User: The target is a calcium-binding protein from Actinomycetota.

Target sequence: MHSDDDLDELIERIAVDAYGDEGYWCFLQAIENETTSPIPATLVGVPVHLTGIDFDGDERRGLVANVERDGHATTISILDIALPDPQQTTAHVIAAYQRWLGLT

Starting nanobody, numbered sequentially: QVQLVESGGGLVQAGGSLRLSCAASGRTFRIKYTGWFRQAPGKEREFVAAINFGDDSTYYADSVKGRFTISRDNAKNTVYLQMNSLKPEDTAVYYCAARLFETRNYYLEKRYMYWGQGTQVTVSS

This is the structural model for those sequences.
Amino acid sequence: MHSDDDLDELIERIAVDAYGDEGYWCFLQAIENETTSPIPATLVGVPVHLTGIDFDGDERRGLVANVERDGHATTISILDIALPDPQQTTAHVIAAYQRWLGLT
Amino acid sequence: QVQLVESGGGLVQAGGSLRLSCAASGRTFRIKYTGWFRQAPGKEREFVAAINFGDDSTYYADSVKGRFTISRDNAKNTVYLQMNSLKPEDTAVYYCAARLFETRNYYLEKRYMYWGQGTQVTVSS
Repeated sequence: MHSDDDLDELIERIAVDAYGDEGYWCFLQAIENETTSPIPATLVGVPVHLTGIDFDGDERRGLVANVERDGHATTISILDIALPDPQQTTAHVIAAYQRWLGLT
Repeated sequence: QVQLVESGGGLVQAGGSLRLSCAASGRTFRIKYTGWFRQAPGKEREFVAAINFGDDSTYYADSVKGRFTISRDNAKNTVYLQMNSLKPEDTAVYYCAARLFETRNYYLEKRYMYWGQGTQVTVSS
């Protein structure tokens, strides 16, 4: 887990000039830059592959993750997946997103 | 933030040419891509072409490749769509759109956050 100061610094770099929902686009860009899909993840303890990320303009849902297991695909809030190594760069940017939302 | 205005639409006979313009104003230095989309009556809006402002890479839908050319004039903050060998199937309202981020999937309209009001192109047979 990264320190709050580290996360606040990362948030500033990602979203310093964001207007309205531009913060979601800033974080989508940042996460995509660090992520080469597919990558392994878990959904409530169940192994899945993260195949992509998106933003549908719905701030209530926020950023969404496209996940796949055994040929079945679905789209969920990015907040509902866990990455196996919390120190990997993708997990770091997702943690900054969670803090930007005020969840941490 | 960014405002976009299309121009250059009109009525043209099949086989003809038109050049559409997309003039940008506002915080134009933030634009990363400009794209063209079109919507025919009763159809969903579809991707036509895009240009990446970072490296000037261009992208086209298969249905227009070889006939349409997207380009830009940085001094005028304007992007063009040169449409040659027009067909009745090209009849649509054409929209330019801009996005301010280097996200993936240049062909997805939901990745574009600023839109013009559209310009009508009608190709008669």

All structures and outcomes here are computed, not measured.

What happens with R30Y and K110R? The binder's Arg30 forms a salt bridge with target Glu22, and Lys110 with Asp54 and Asp56.

Reply: The mutant is predicted to be damaging, with no reliable bound pose. Arginine keeps the charge at 110, whereas tyrosine cannot form the Glu22 salt bridge, a possible cause.

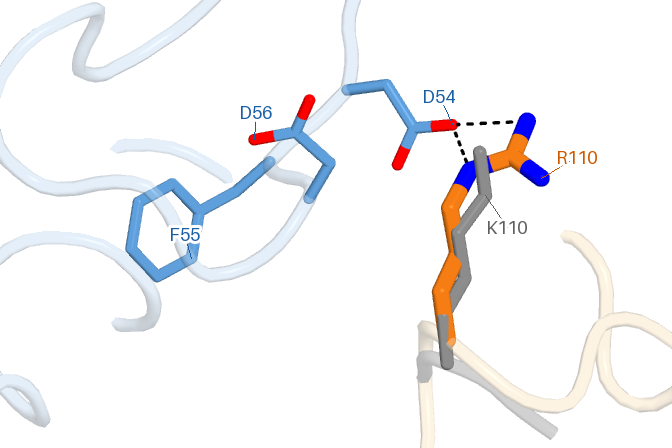
K110R near target Asp54 and Asp56, with the old side chain gray, the new one orange and target residues blue. Each close-up shows one of several predicted models, with close polar atoms joined by dashes; a bond that most other predictions lack is treated as absent in the text.

User: What about R30K, F101P, T103E and Y114I? On the target, Arg30 and Tyr114 bond to Glu22, Phe101 lies against Glu22, Trp25, Cys26 and Gln29, and Thr103 touches Leu28 and Gln29.

Reply: These are predicted to be very damaging, and the placement becomes uncertain. Proline may distort the CDR3 loop, and glutamate brings negative charge to an acidic target.

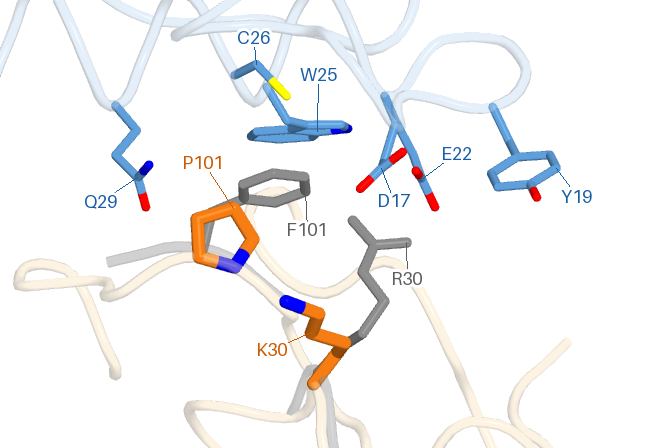
F101P and R30K overlaid on the earlier pose, near target Glu22 and Trp25.

User: And R27V with R111N? Arg27 hydrogen-bonds to target Tyr19. Arg111 rests on Trp25 and Leu28, pairs with Glu32 and Asp54, and bonds to the Ile53 backbone.

Reply: Heavy damage is predicted, with no dependable pose. Two positive charges disappear, and asparagine is probably too short to span both acids.

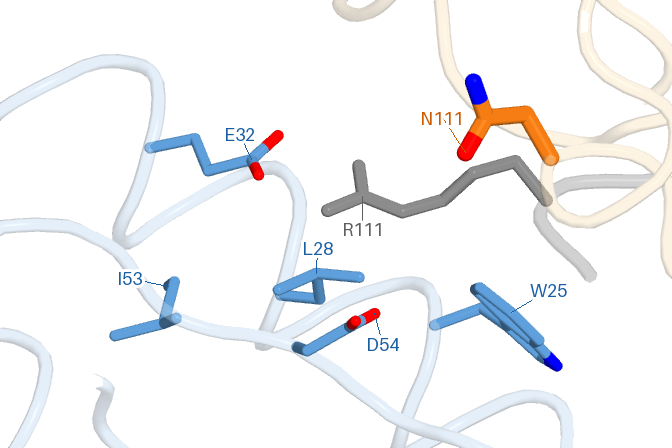
R111N near target Glu32, Ile53 and Asp54.

User: Take R104Y with K110R. Arg104 hydrogen-bonds to the backbone of target Glu32 and Thr35, while Lys110 pairs with Asp54 and Asp56.

Reply: This pair is also predicted to be very damaging, leaving the binding mode unclear. Tyrosine may be unable to replace arginine's hydrogen bonds.

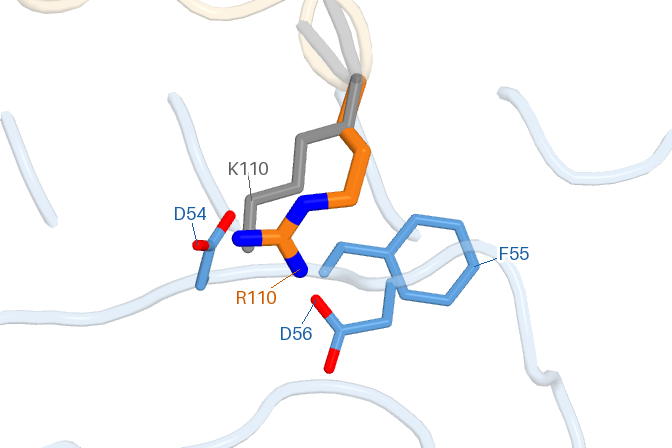
K110R overlaid on the earlier pose, near target Asp54 and Asp56.

User: How do R30L, L100I, R111W and Y114K fare? Arg30 and Tyr114 bond to target Glu22, Leu100 grazes it, and Arg111 bridges Glu32 and Asp54.

Reply: The mutant is predicted to be severely damaging and has no settled pose. Hydrophobic residues replace arginines at two acidic patches, which plausibly costs the salt bridges at both.

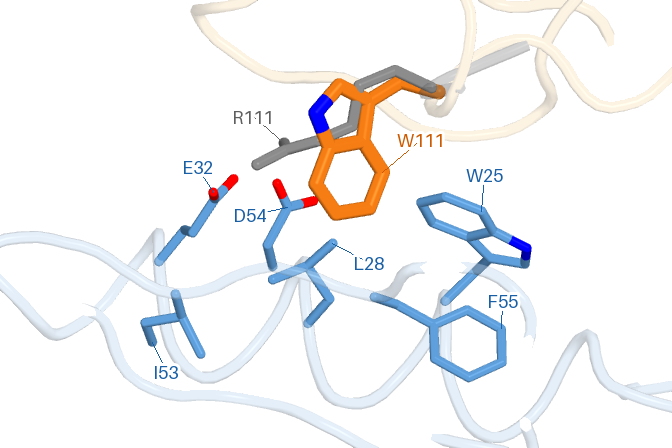
R111W overlaid on the earlier pose, near target Trp25, Glu32 and Asp54.

User: What about F101L and M113A? Phe101 covers target Glu22, Trp25, Cys26 and Gln29, and Met113 touches Trp25.

Reply: Together they are predicted to be advantageous, so this becomes the working design. Leu101 sits against target Trp25, Leu28 and Gln29, and Ala113 still touches Trp25. The binder's Arg27 gains a Glu22 salt bridge and a hydrogen bond to the Asp17 backbone, while Thr103 loses its packing and Arg104 one bond to Glu32. Smaller side chains may let the binder settle differently around Trp25, though neither change is tested alone.

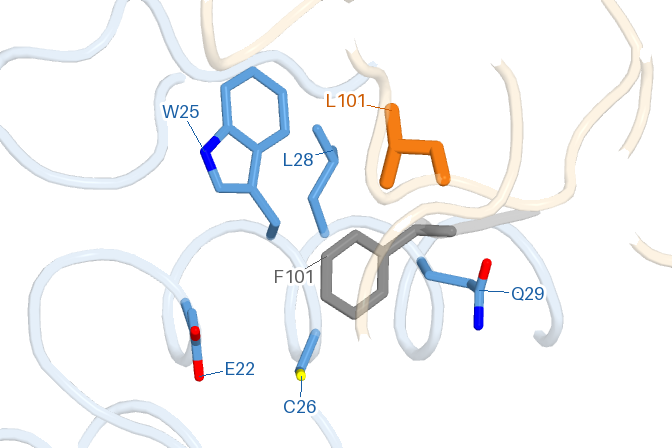
F101L near target Trp25, Leu28 and Gln29.

User: And E102T with K110R? Glu102 touches target Gln29 and bonds to it through its own backbone, while Lys110 pairs with Asp54.

Reply: They are predicted to be very damaging, with no trustworthy pose. The contacts do not explain this, since both interactions could in principle survive.

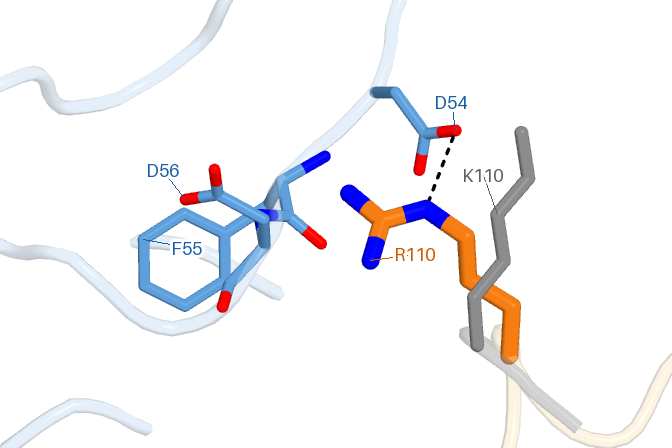
K110R near target Asp54, Phe55 and Asp56.

User: Suppose E102T and K110R come with N105D, where the binder's Asn105 has no steady target contact?

Reply: This combination is predicted to be advantageous, and all three changes enter the working design. Thr102 keeps the backbone bond to target Gln29 and adds a side-chain hydrogen bond, while Arg110 pairs with Asp54. Only N105D separates this mutant from the previous one, yet Asp105 makes no lasting target contact. It may act indirectly, through the loop's shape.

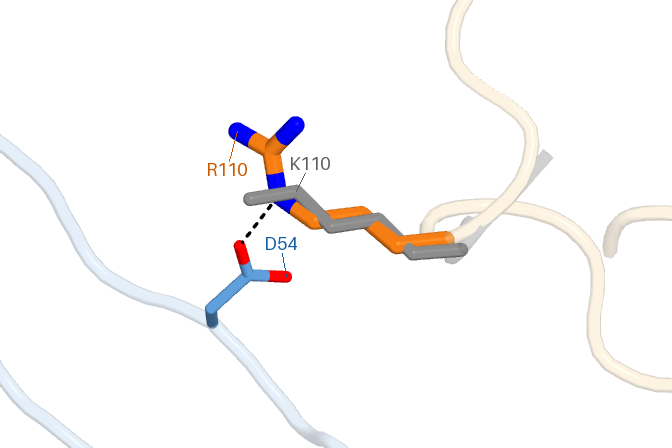
K110R beside target Asp54.

User: What do R30S and L101F do? Arg30 now bonds to the backbone of target Val16 and Asp17, touches Ala18 and pairs with Glu22. Leu101 contacts Trp25, Leu28 and Gln29.

Reply: The prediction is strongly damaging, without a clear pose. Serine lacks arginine's reach and charge, and phenylalanine may suit the adjusted interface less well.

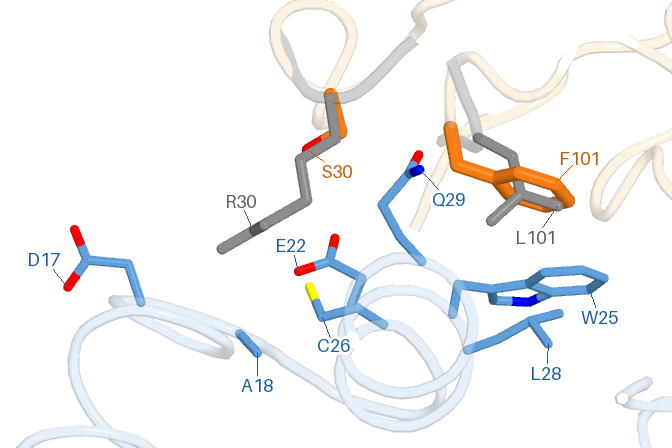
R30S and L101F overlaid on the earlier pose, near target Glu22 and Trp25.

User: Consider R27D, R30E and Y114L. Both arginines pair with target Glu22, and Tyr114 now hydrogen-bonds to Asp21.

Reply: These are predicted to be very damaging, and no convincing complex emerges. Two acids would likely repel Glu22, and leucine has no hydroxyl for Asp21.

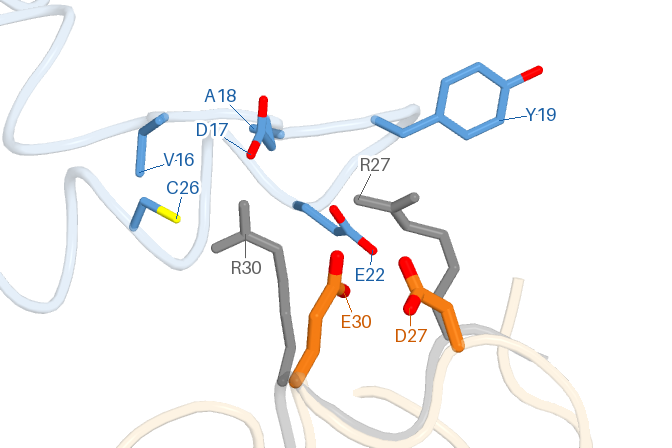
R30E and R27D overlaid on the earlier pose, near target Asp17 and Glu22.

User: What about L101F, R110K and A113M? Leu101 and Ala113 both touch target Trp25, and Arg110 pairs with Asp54.

Reply: Restoring these starting residues is predicted to be highly damaging, leaving the pose in doubt. All three were accommodated originally, so their effect probably depends on the surrounding loop.

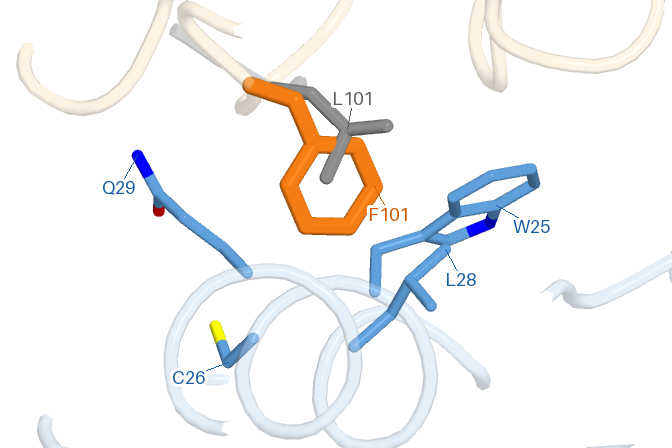
L101F near target Trp25, Leu28 and Gln29.

User: And L100V, R110A, R111K and Y114N? Leu100 touches target Trp25, both arginines pair with Asp54, Arg111 also binds Glu32 and Ile53, and Tyr114 bonds to Asp21.

Reply: Severe damage is predicted, again without a reliable placement. Every side chain shrinks, alanine removes a charge, and lysine may not hold several partners as arginine does.

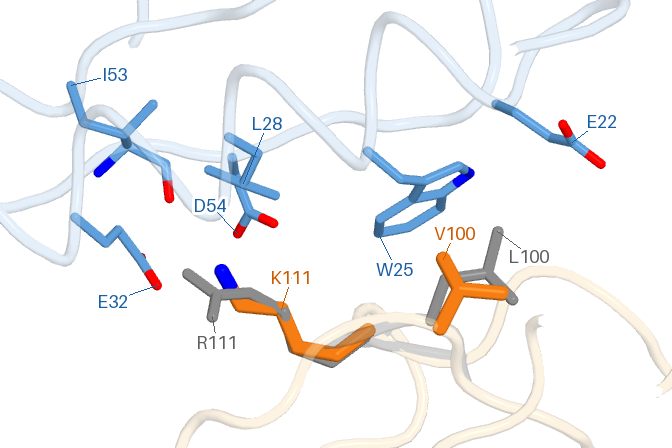
R111K and L100V overlaid on the earlier pose, near target Trp25, Glu32 and Asp54.

User: How about Y33A, G54S, T103S and Y112W? Of these binder residues, only Thr103 brushes the target, at Gln29 and Glu32.

Reply: The set is predicted to be advantageous and joins the working design. Ser103 grazes target Glu32 and Trp112 grazes Trp25, while Ala33 and Ser54 make no steady contact. Arg30 gains packing against Cys26 but loses its bond to Asp17, and Thr102 now packs against Gln29. These small shifts suggest an indirect effect that cannot be assigned to one change.

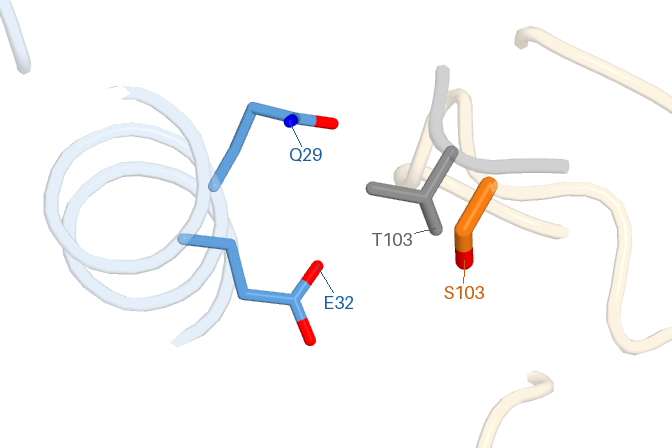
T103S near target Gln29 and Glu32.

User: What happens with R111H and A113I? Arg111 ties together target Glu32, Asp54 and the Ile53 backbone, and Ala113 touches Trp25.

Reply: The mutant is predicted to be very damaging. His111 and Ile113 both lie against target Trp25, but Arg111's salt bridges and hydrogen bond are gone. The binder's Arg27 and Arg30 also trade packing on Glu22 for contacts with Asp17 and Ala15, respectively. Histidine is probably too short and too weakly charged to link the acids, and isoleucine's bulk may contribute.

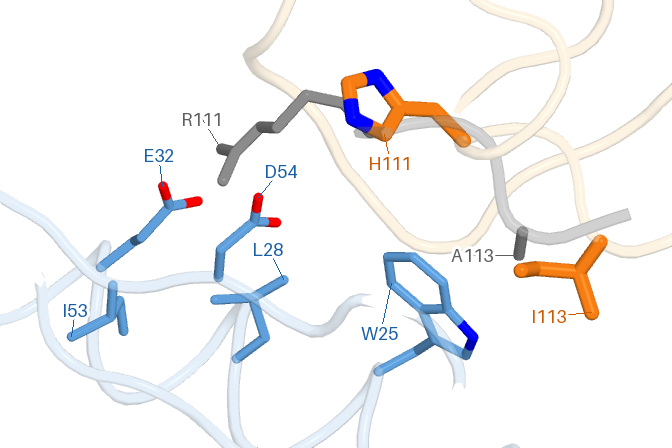
R111H and A113I near target Trp25, Glu32 and Asp54.

User: Take R27G, L101W and T102R. Arg27 contacts target Asp17, Tyr19 and Glu22, Leu101 meets Trp25, Leu28 and Gln29, and Thr102 bonds to Gln29.

Reply: These are predicted to be strongly damaging, with an uncertain pose. Glycine removes a salt bridge, and the two larger residues may crowd the target helix.

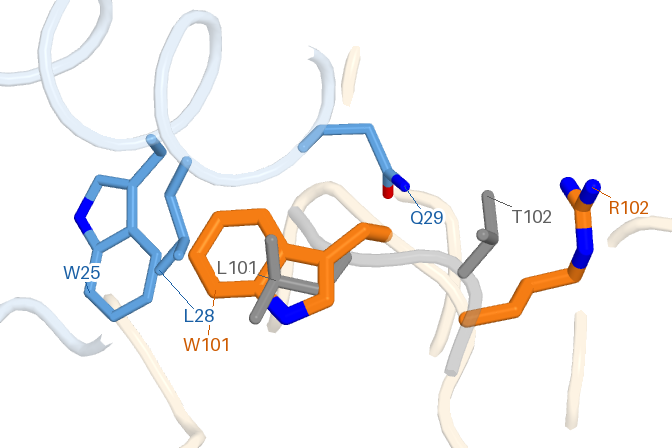
L101W and T102R overlaid on the earlier pose, near target Trp25 and Gln29.

User: And L101F, R110K and Y114F? Leu101 sits against the target's Trp25 helix, Arg110 pairs with Asp54, and Tyr114 bonds to Asp21.

Reply: Although conservative, they are predicted to be very damaging and yield no dependable pose. Phe114 lacks the hydroxyl that serves Asp21, but the two reversions could matter as much.

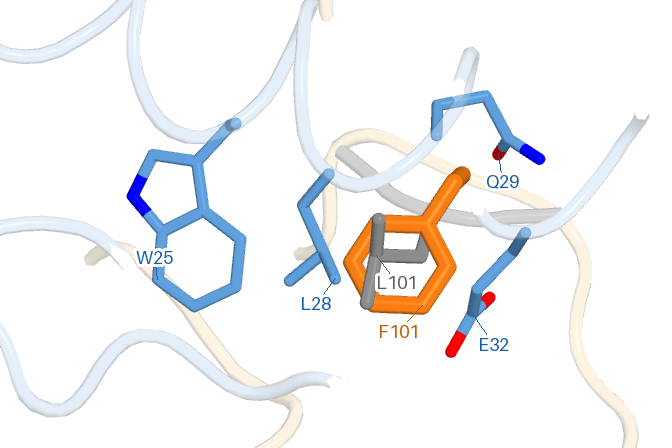
L101F overlaid on the earlier pose, near target Trp25, Leu28 and Gln29.

User: What about R30S, K32N and T102D? Arg30 contacts target Val16, Ala18, Glu22 and Cys26, the binder's Lys32 has no steady partner, and Thr102 bonds twice to Gln29.

Reply: The outcome is predicted to be heavily damaging. Neither Ser30 nor Asn32 holds the target, and Asp102 still touches Gln29 but keeps only the backbone bond. The binder's Gln1 gains a backbone bond to Glu22. Losing Arg30's contacts and making the binder more negative probably outweigh that gain.

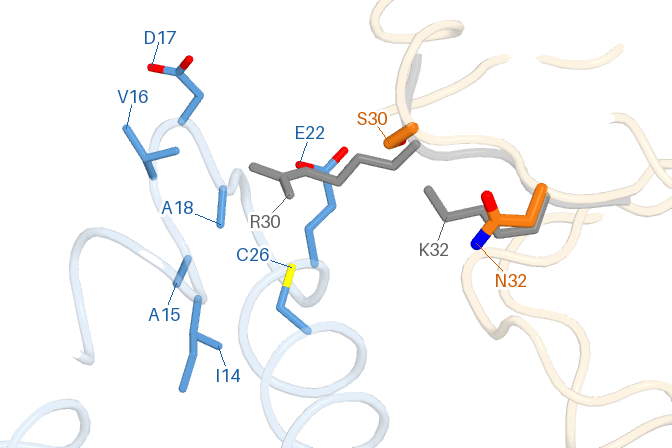
R30S and K32N near target Val16, Ala18 and Glu22.

User: Which design is best overall?

Reply: The working design carrying Y33A, G54S, F101L, E102T, T103S, N105D, K110R, Y112W and M113A is predicted to be far better than the start, with a confidently modelled interface.

Final sequence: QVQLVESGGGLVQAGGSLRLSCAASGRTFRIKATGWFRQAPGKEREFVAAINFSDDSTYYADSVKGRFTISRDNAKNTVYLQMNSLKPEDTAVYYCAARLLTSRDYYLERRWAYWGQGTQVTVSS

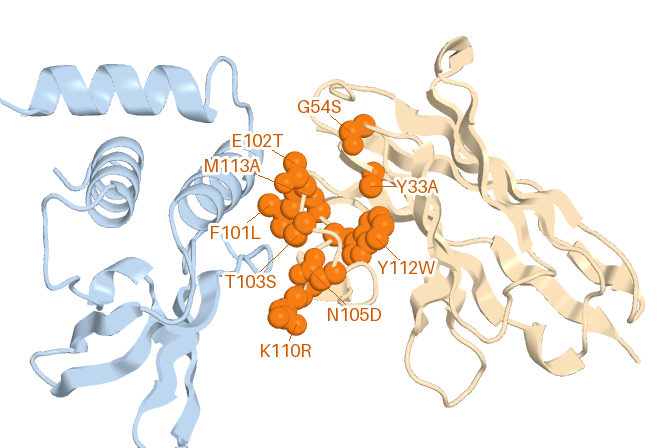
The final complex, with the target pale blue, the binder pale orange and changed side chains as orange spheres.

User: What does this target want from a binder?

Reply: The predictions favor arginines at two acidic patches: binder positions 27 and 30 at target Glu22, and 110 and 111 at Asp54, with 111 also reaching Glu32. Between them, they favor compact nonpolar residues around target Trp25, namely Leu100, Leu101 and Ala113. Hydroxyls on the binder's Thr102 and Tyr114 supply hydrogen bonds to Gln29 and Asp21, and Asp105 appears to support Thr102 and Arg110 indirectly.

They disfavor replacing Arg27, Arg30 or Arg111, placing acids opposite Glu22, adding bulk at 101 or 113, and removing the hydroxyl at 114. Because every mutant combines changes, these preferences for individual positions remain inferences.